# Nanobody design against a Bacteroides replicative DNA helicase

Target, replicative DNA helicase from Bacteroides: MSEIINPQDAELEEIILGSCLIESKAITLIADILRPEAFYNEKNLEIYATLQSMYRNGQKIDIITVKEELARRGKLEFIGGPYTLAHISGV

Starting nanobody, numbered sequentially along the chain: EVQLVESGGGLVQAGGSLRLFCAASGFTLSGSVNAWLRQAPGKRREWVALIGSDGDSVYADSVKDRFTISRDNAKNTVSLQMNSLKPEDTAIYFCARPSNDDPPLWGQGTQVTVSS

Co-folded model of the target and the binder:
Amino acid sequence: MSEIINPQDAELEEIILGSCLIESKAITLIADILRPEAFYNEKNLEIYATLQSMYRNGQKIDIITVKEELARRGKLEFIGGPYTLAHISGV
Amino acid sequence: EVQLVESGGGLVQAGGSLRLFCAASGFTLSGSVNAWLRQAPGKRREWVALIGSDGDSVYADSVKDRFTISRDNAKNTVSLQMNSLKPEDTAIYFCARPSNDDPPLWGQGTQVTVSS
Repeated sequence: MSEIINPQDAELEEIILGSCLIESKAITLIADILRPEAFYNEKNLEIYATLQSMYRNGQKIDIITVKEELARRGKLEFIGGPYTLAHISGV
Repeated sequence: EVQLVESGGGLVQAGGSLRLFCAASGFTLSGSVNAWLRQAPGKRREWVALIGSDGDSVYADSVKDRFTISRDNAKNTVSLQMNSLKPEDTAIYFCARPSNDDPPLWGQGTQVTVSS
């Protein structure tokens, strides 16, 4: 058993995060239901925790603002840099 | 025992309509976030619609105003009404539920083919 997470499950994580980066209303549907621990990939967990925090603090959510907040938290390199956000969002 | 099962897919002419269903067993849908996703040939799987625990919903731009996600708590189902279908909507459609404490659930998918 070399896989810790099912690839299909990691894909769902990315799709959920991507919806939040593209459509700001998406986080409002999710933030009070899903905890960061629902994300098994540690990079996706950090991105979601950042989104959830930004939402609760009334911060604008888009690819640019999320990138800036991850950088401020010292986590942008950890998640794979700005490329990761572009990939997840499909842009 | 815990599962999601999609149904309602098929072949339809462009401009037509289909209604997809996602039936849950072993758990209740009313307290969860549920998603419809799709995968077109040769493309990455993409989100189509999300519905939250309170019934509020959000849609991808490509399907906005044509598709409607809804949940029937009494029947424990989520559905996707698809109107004004285009050949670009041809895909395998999946329903999914993320979860805090359990692995996410996926259905096995239902094929939708829109002919021109």

All structures and binding outcomes here are predictions from modelled complexes, not measurements.

## Design 1: L50S + V58F + P104Y

In the starting binder, Leu50 grazes target Ser19, Ala26 and Leu29, and its CDR2 neighbour Val58 rests on Glu23, Ala26 and Leu29. Pro104 in CDR3 lies against target Asp9 and Leu12. Following L50S + V58F + P104Y, predicted binding is greatly reduced, so the starting sequence remains the parent.

Phe58 adds target Lys25, and Tyr104 reaches Glu13 and hydrogen-bonds to Asp9 and the Ala38 backbone. Ser50, however, only brushes Leu29, and binder Asp56 and Ser57 lose contacts. Loosening around CDR2 may outweigh the gains, but no change is isolated.

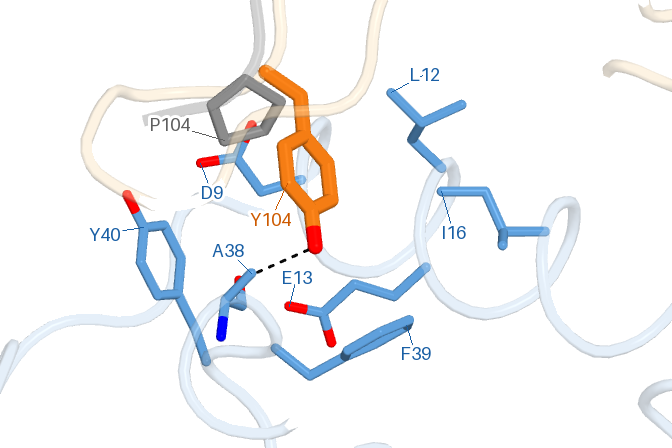
P104Y near target Asp9, Leu12, Glu13 and Ala38, with the old side chain gray, the new one orange and target residues blue. Throughout, dashed lines are the polar contacts of just the one model drawn; the description keeps to bonds found in a majority of the models.

## Design 2: G31D + V58L + N100I

Gly31 in CDR1 skims target Ile33, and Val58 contacts target Glu23, Ala26 and Leu29. Asn100 in CDR3 hydrogen-bonds to the target backbone at Ile33 and Arg35 while lying against Leu34 and Arg35. G31D + V58L + N100I: a far worse predicted binder.

The complex cannot be modelled reliably, so the new contacts are unknown. An isoleucine side chain cannot make asparagine's hydrogen bonds, which is one possible cause.

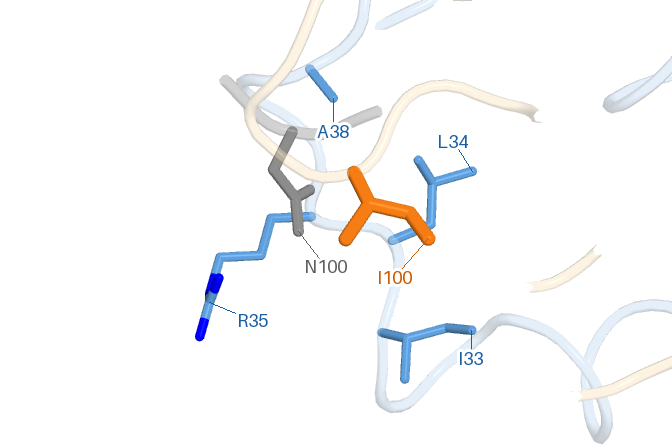
N100I with target Ile33, Leu34, Arg35 and Ala38.

## Design 3: S57F

Ser57 in CDR2 hydrogen-bonds through its backbone to target Lys25. S57F yields a binder expected to grip the target about as firmly as the parent, and the change is not kept.

Phe57 makes the same bond and gains no packing, while binder Asp102 loses its bond to target Tyr40. A contact made by the backbone probably depends little on the side chain.

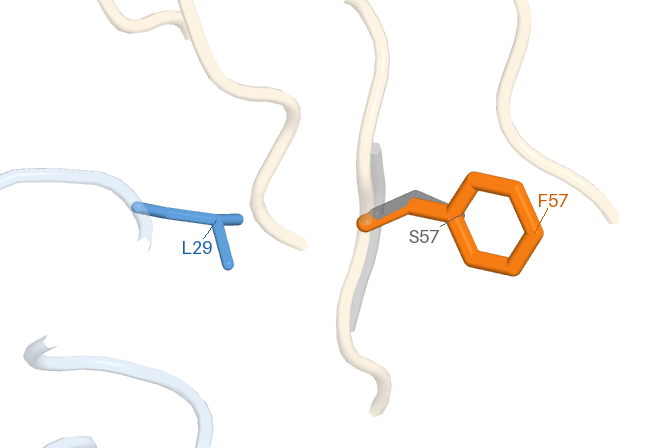
S57F beside target Leu29.

## Design 4: L50F + P104N

Binder Leu50 makes only glancing contact with target Ser19, Ala26 and Leu29, and Pro104 sits on target Asp9 and Leu12. Following L50F + P104N, modelled binding is enhanced, and this design becomes the parent.

Phe50 settles against target Ile16, Ser19, Ala26 and Ile30, while Asn104 retains Leu12. The ring plausibly fills a largely nonpolar space between helices that leucine left loose, though either change could contribute.

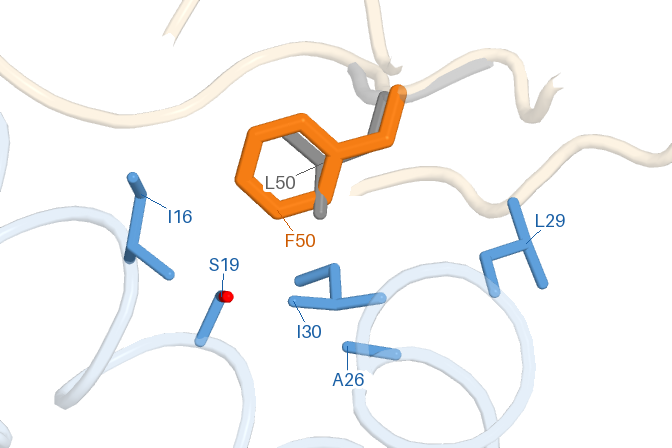
L50F among target Ile16, Ser19, Ala26, Leu29 and Ile30.

## Design 5: P98T

Pro98 in CDR3 touches target Leu12, Ile16 and Leu34. P98T: a better binder by prediction, and the new parent.

Thr98 keeps Ile16 and Leu34, and framework Leu37 picks up target Leu12. Binder Val33 trades target Ile30 for Leu29 and Leu34, while binder Ser53 and Asp56 lose their packing. Removing proline's backbone constraint may let the interface settle differently, since threonine itself adds no contact.

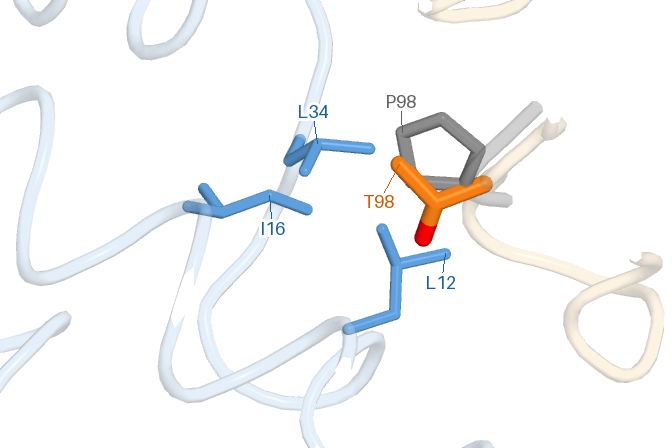
P98T with target Leu12, Ile16 and Leu34.

## Design 6: V33Y + Y59Q + N100G

Val33 in CDR1 lies on target Leu29, Ile33 and Leu34, Tyr59 in CDR2 brushes Glu23, and Asn100 bonds to the backbone of Ile33 and Arg35. V33Y + Y59Q + N100G yields a binder predicted to hold the target far less firmly than the parent.

Tyr33 contacts target Ile16, Leu29 and Ile30, while binder Phe50 loses Ile16 and Ile30, suggesting that the rings compete for space. Gln59 has no lasting contact, and Gly100 only skims the target. The missing Asn100 hydrogen bonds are another likely cost.

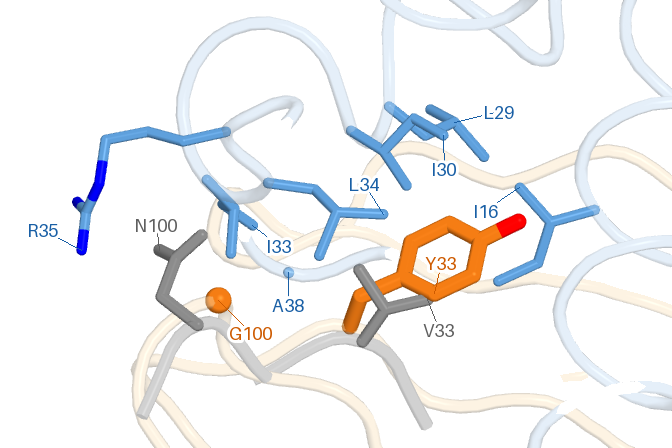
V33Y and N100G with target Ile16, Leu29, Ile30, Ile33, Leu34 and Arg35.

## Design 7: V33L

Binder Val33 sits on the hydrophobic patch of target Leu29, Ile33 and Leu34. Following V33L, computed binding is essentially unaltered, and design 5 stays the parent.

Leu33 keeps target Ile33 and exchanges Leu29 and Leu34 for Ile16 and Ile30. This looks like an even trade of nonpolar contacts.

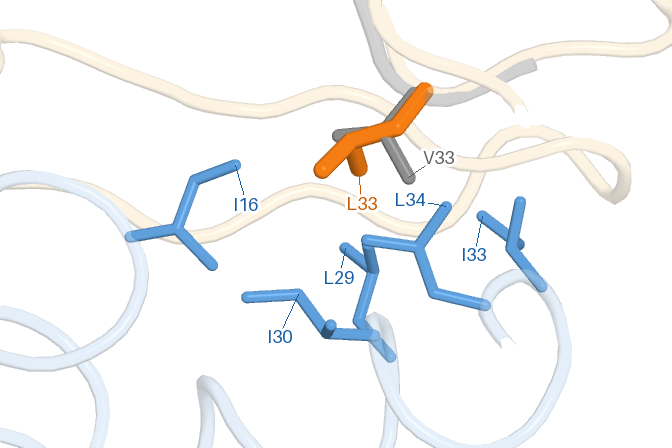
V33L among target Ile16, Leu29, Ile30, Ile33 and Leu34.

## Design 8: V58H + N100F + N104H

Binder Val58 meets target Glu23, Lys25 and Ala26, Asn100 holds the backbone of Ile33 and Arg35, and Asn104 touches Asp9 and Leu12. V58H + N100F + N104H: a much worse binder in the model.

His58 touches only target Leu29, His104 adds Glu13, and Phe100 leans on Arg35 without hydrogen bonds. Binder Val33 and Phe50 also lose packing. The lost bonds probably matter, though the histidines may share the cost.

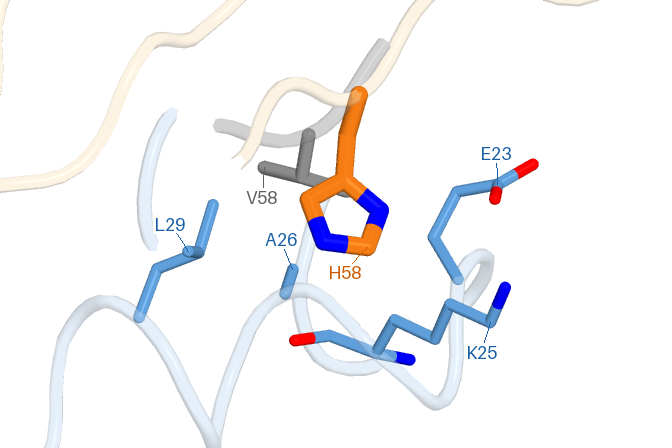
V58H with target Glu23, Lys25, Ala26 and Leu29.

## Design 9: S99V + N100V

Ser99 in CDR3 lightly touches target Leu34 and Ala38, next to the bonds from Asn100 to the Ile33 and Arg35 backbone. S99V + N100V yields a binder with a far weaker predicted grip than the parent.

Val99 only grazes target Leu34, and Val100 keeps just the packing against Arg35. Valine is close to asparagine in size, which points to the loss of the polar amide as a likely cause.

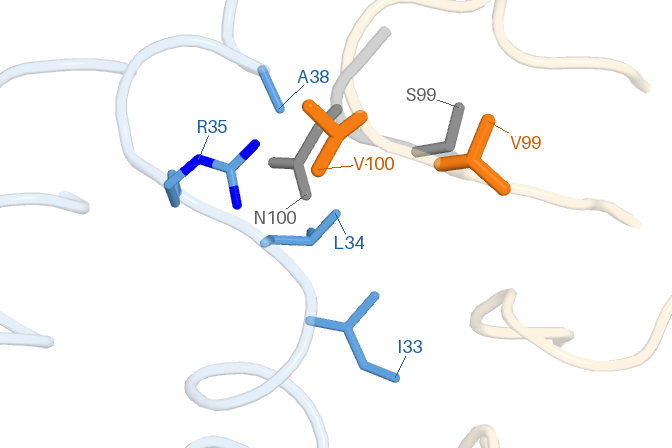
S99V and N100V beside target Ile33, Leu34, Arg35 and Ala38.

## Design 10: S57Y + Y59E + N100K

Binder Ser57 and Tyr59 skim target Leu29 and Glu23, respectively, and Asn100 bonds to the backbone on either side of target Leu34. Following S57Y + Y59E + N100K, predicted binding falls sharply.

Tyr57 makes a backbone hydrogen bond to target Lys25, binder Asp56 gains a salt bridge to that lysine, and Glu59 finds no stable partner. Lys100 loses asparagine's bonds and puts a positive charge near target Arg35. That loss and the likely repulsion appear to outweigh the CDR2 gains.

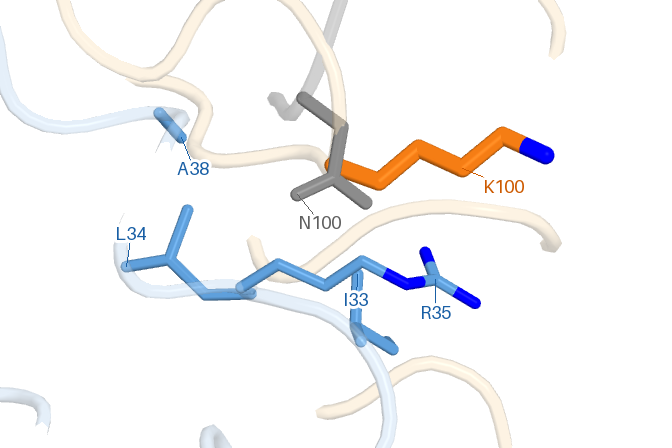
N100K near target Ile33, Leu34, Arg35 and Ala38.

## Design 11: D56V + N104M

Asp56 in CDR2 just reaches target Leu29, and Asn104 rests on target Asp9 and Leu12. D56V + N104M: a worse predicted binder.

Val56 remains marginal, while Met104 leaves Asp9 and spreads over target Leu12, Glu13, Ile16 and Phe39. Framework Leu37 and Trp47 lose target Leu12 and Ile15, respectively. Accommodating the longer side chain may disturb the framework's fit, although the changes are not tested apart.

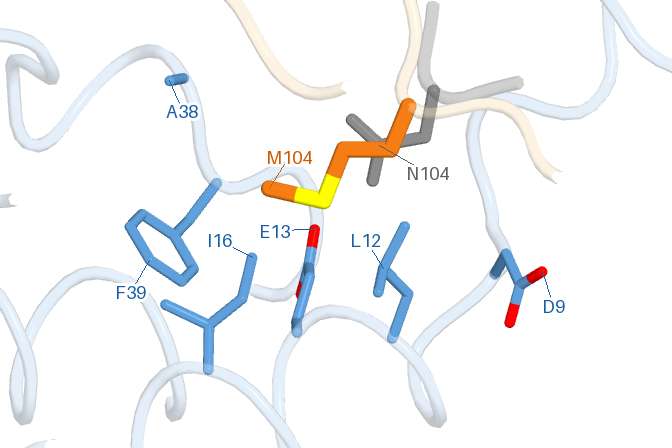
N104M with target Asp9, Leu12, Glu13, Ile16 and Phe39.

## Design 12: N100W

Binder Asn100 nestles against target Leu34 and Arg35 and hydrogen-bonds to the Ile33 and Arg35 backbone. N100W yields a binder computed to grip far less firmly than the parent.

Trp100 retains only packing against Arg35, and binder Val33 and Leu37 lose contacts too. This change stands alone, so the drop traces to position 100. A large ring apparently cannot substitute for a small amide matched to exposed backbone.

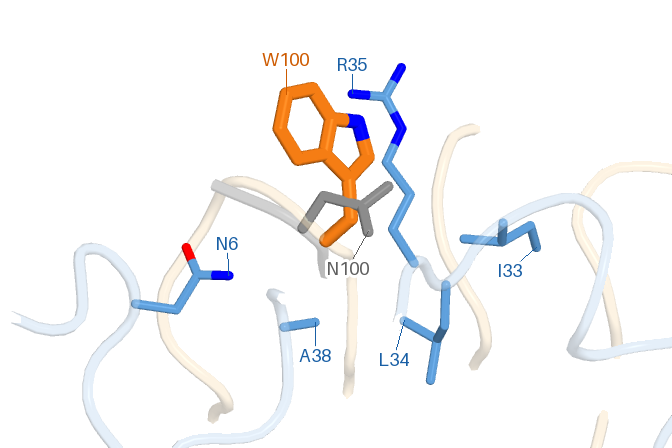
N100W with target Asn6, Ile33, Leu34, Arg35 and Ala38.

## Design 13: Y59I + N100F

Binder Tyr59 has a faint contact with target Glu23, and Asn100 engages the backbone of target Ile33 and Arg35. Following Y59I + N100F, modelled binding is greatly reduced.

Ile59 makes no persistent contact, and Phe100 touches Arg35 without the hydrogen bonds. Binder Val33 and Leu37 lose the same contacts as in design 12, suggesting a shared cause at position 100.

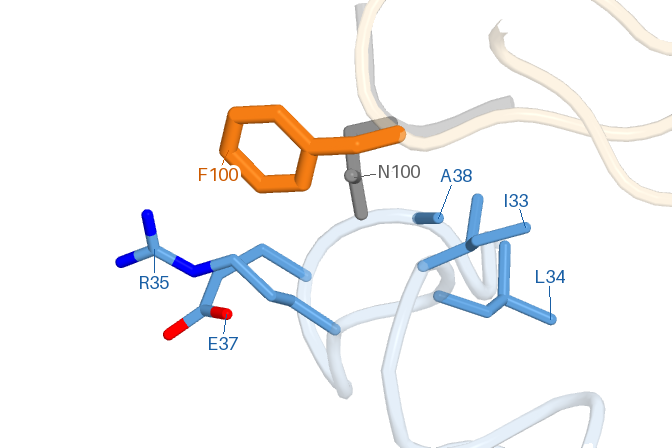
N100F beside target Ile33, Leu34, Arg35, Glu37 and Ala38.

## Design 14: S32Y + G52A

Ser32 in CDR1 brushes target Ile33, and Gly52 in CDR2 brushes Leu29 and Ile33. S32Y + G52A: a far worse binder by prediction.

Tyr32 has no settled contact, and Ala52 presses on target Leu29. Binder Val33 loses Leu29 and Leu34, and Thr98 also loses Leu34. Added bulk at either small residue may lift the binder off this patch, even with Asn100 retained.

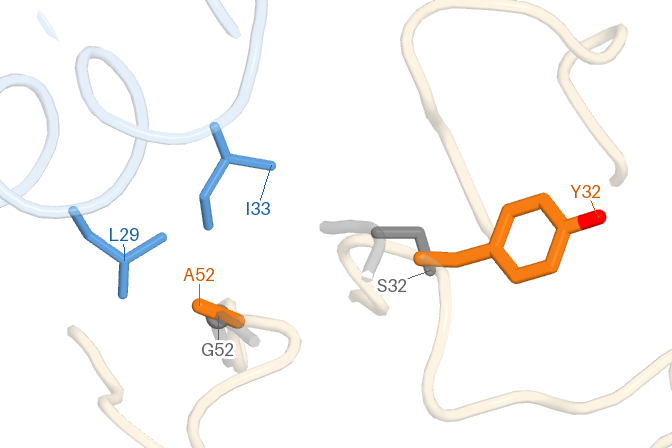
S32Y and G52A near target Leu29 and Ile33.

## Design 15: V33L + F50L + T98M

In the parent, still design 5, Val33 touches target Leu29, Ile33 and Leu34, Phe50 touches Ile16, Ser19 and Ile30, and Thr98 touches Ile16 and Leu34. V33L + F50L + T98M yields a binder expected to grip more firmly, and it becomes the parent.

Leu33 covers target Ile16, Ile30 and Ile33, Leu50 keeps Ile30, and Met98 extends across Leu34, Ala38 and Phe39. V33L alone makes little difference, so the gain seems to need at least one of the other changes. Leu33 may take over Ile16 from its neighbours while methionine reaches new nonpolar surface.

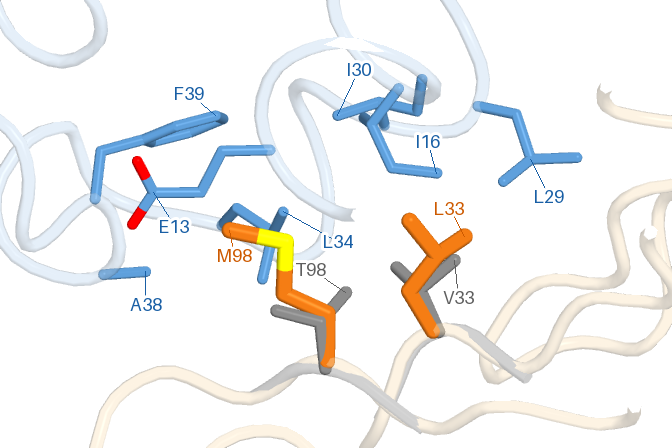
V33L and T98M with target Ile16, Ile30, Leu34, Ala38 and Phe39.

## Design 16: G52L + V58W + N104H

Binder Gly52 grazes target Leu29 and Ile33, and Val58 lies on Glu23, Lys25 and Ala26. Asn104 contacts target Asp9 and Leu12, its backbone now hydrogen-bonded to Asp9. Following G52L + V58W + N104H, predicted binding drops steeply, and the parent is retained.

Leu52 and Trp58 both meet target Leu29, and His104 trades the Asp9 bond for one to Glu13 while reaching Tyr40. Binder Leu33 loses target Ile33, and Leu50 loses Ile30. Crowding around Leu29 may prise open the central packing.

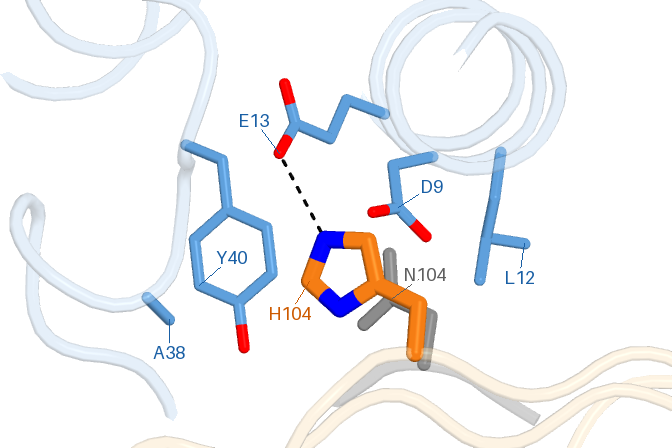
N104H with target Asp9, Leu12, Glu13 and Tyr40.

## What the target wants

The best is design 15, predicted to bind far better than the start, with a confidently modelled interface. It carries V33L + P98M + P104N, position 50 having returned to leucine.

Final sequence: EVQLVESGGGLVQAGGSLRLFCAASGFTLSGSLNAWLRQAPGKRREWVALIGSDGDSVYADSVKDRFTISRDNAKNTVSLQMNSLKPEDTAIYFCARMSNDDPNLWGQGTQVTVSS

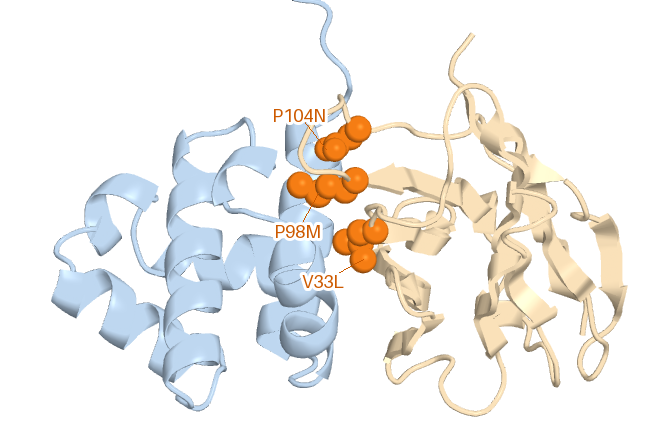
The whole final complex, with the target pale blue, the binder pale orange and side chains that differ from the start as orange spheres.

The predictions most clearly favor asparagine at binder position 100, hydrogen-bonded to the backbone of target Ile33 and Arg35, beside the salt bridge from binder Asp101 to Arg35. Every design replacing it fares far worse, although only tryptophan is tested alone.

They also favor nonpolar side chains fitted as a group at binder positions 33, 50 and 98. Leucine, leucine and methionine work best among the combinations tried, covering target Ile16, Ile30, Ile33, Leu34, Ala38 and Phe39. Binder Leu37, Trp47, Ala96 and Trp106 line the target helix around Leu12 and Ile15, and Arg45 pairs with target Glu11.

Around this centre, the models prefer compact binder residues: Ser32, Gly52, Val58 and Asn104. Larger replacements appear only in poorer designs, though always alongside other changes. The predictions argue against giving up the Asn100 amide, placing positive charge near target Arg35, or adding peripheral contacts at the expense of the central packing.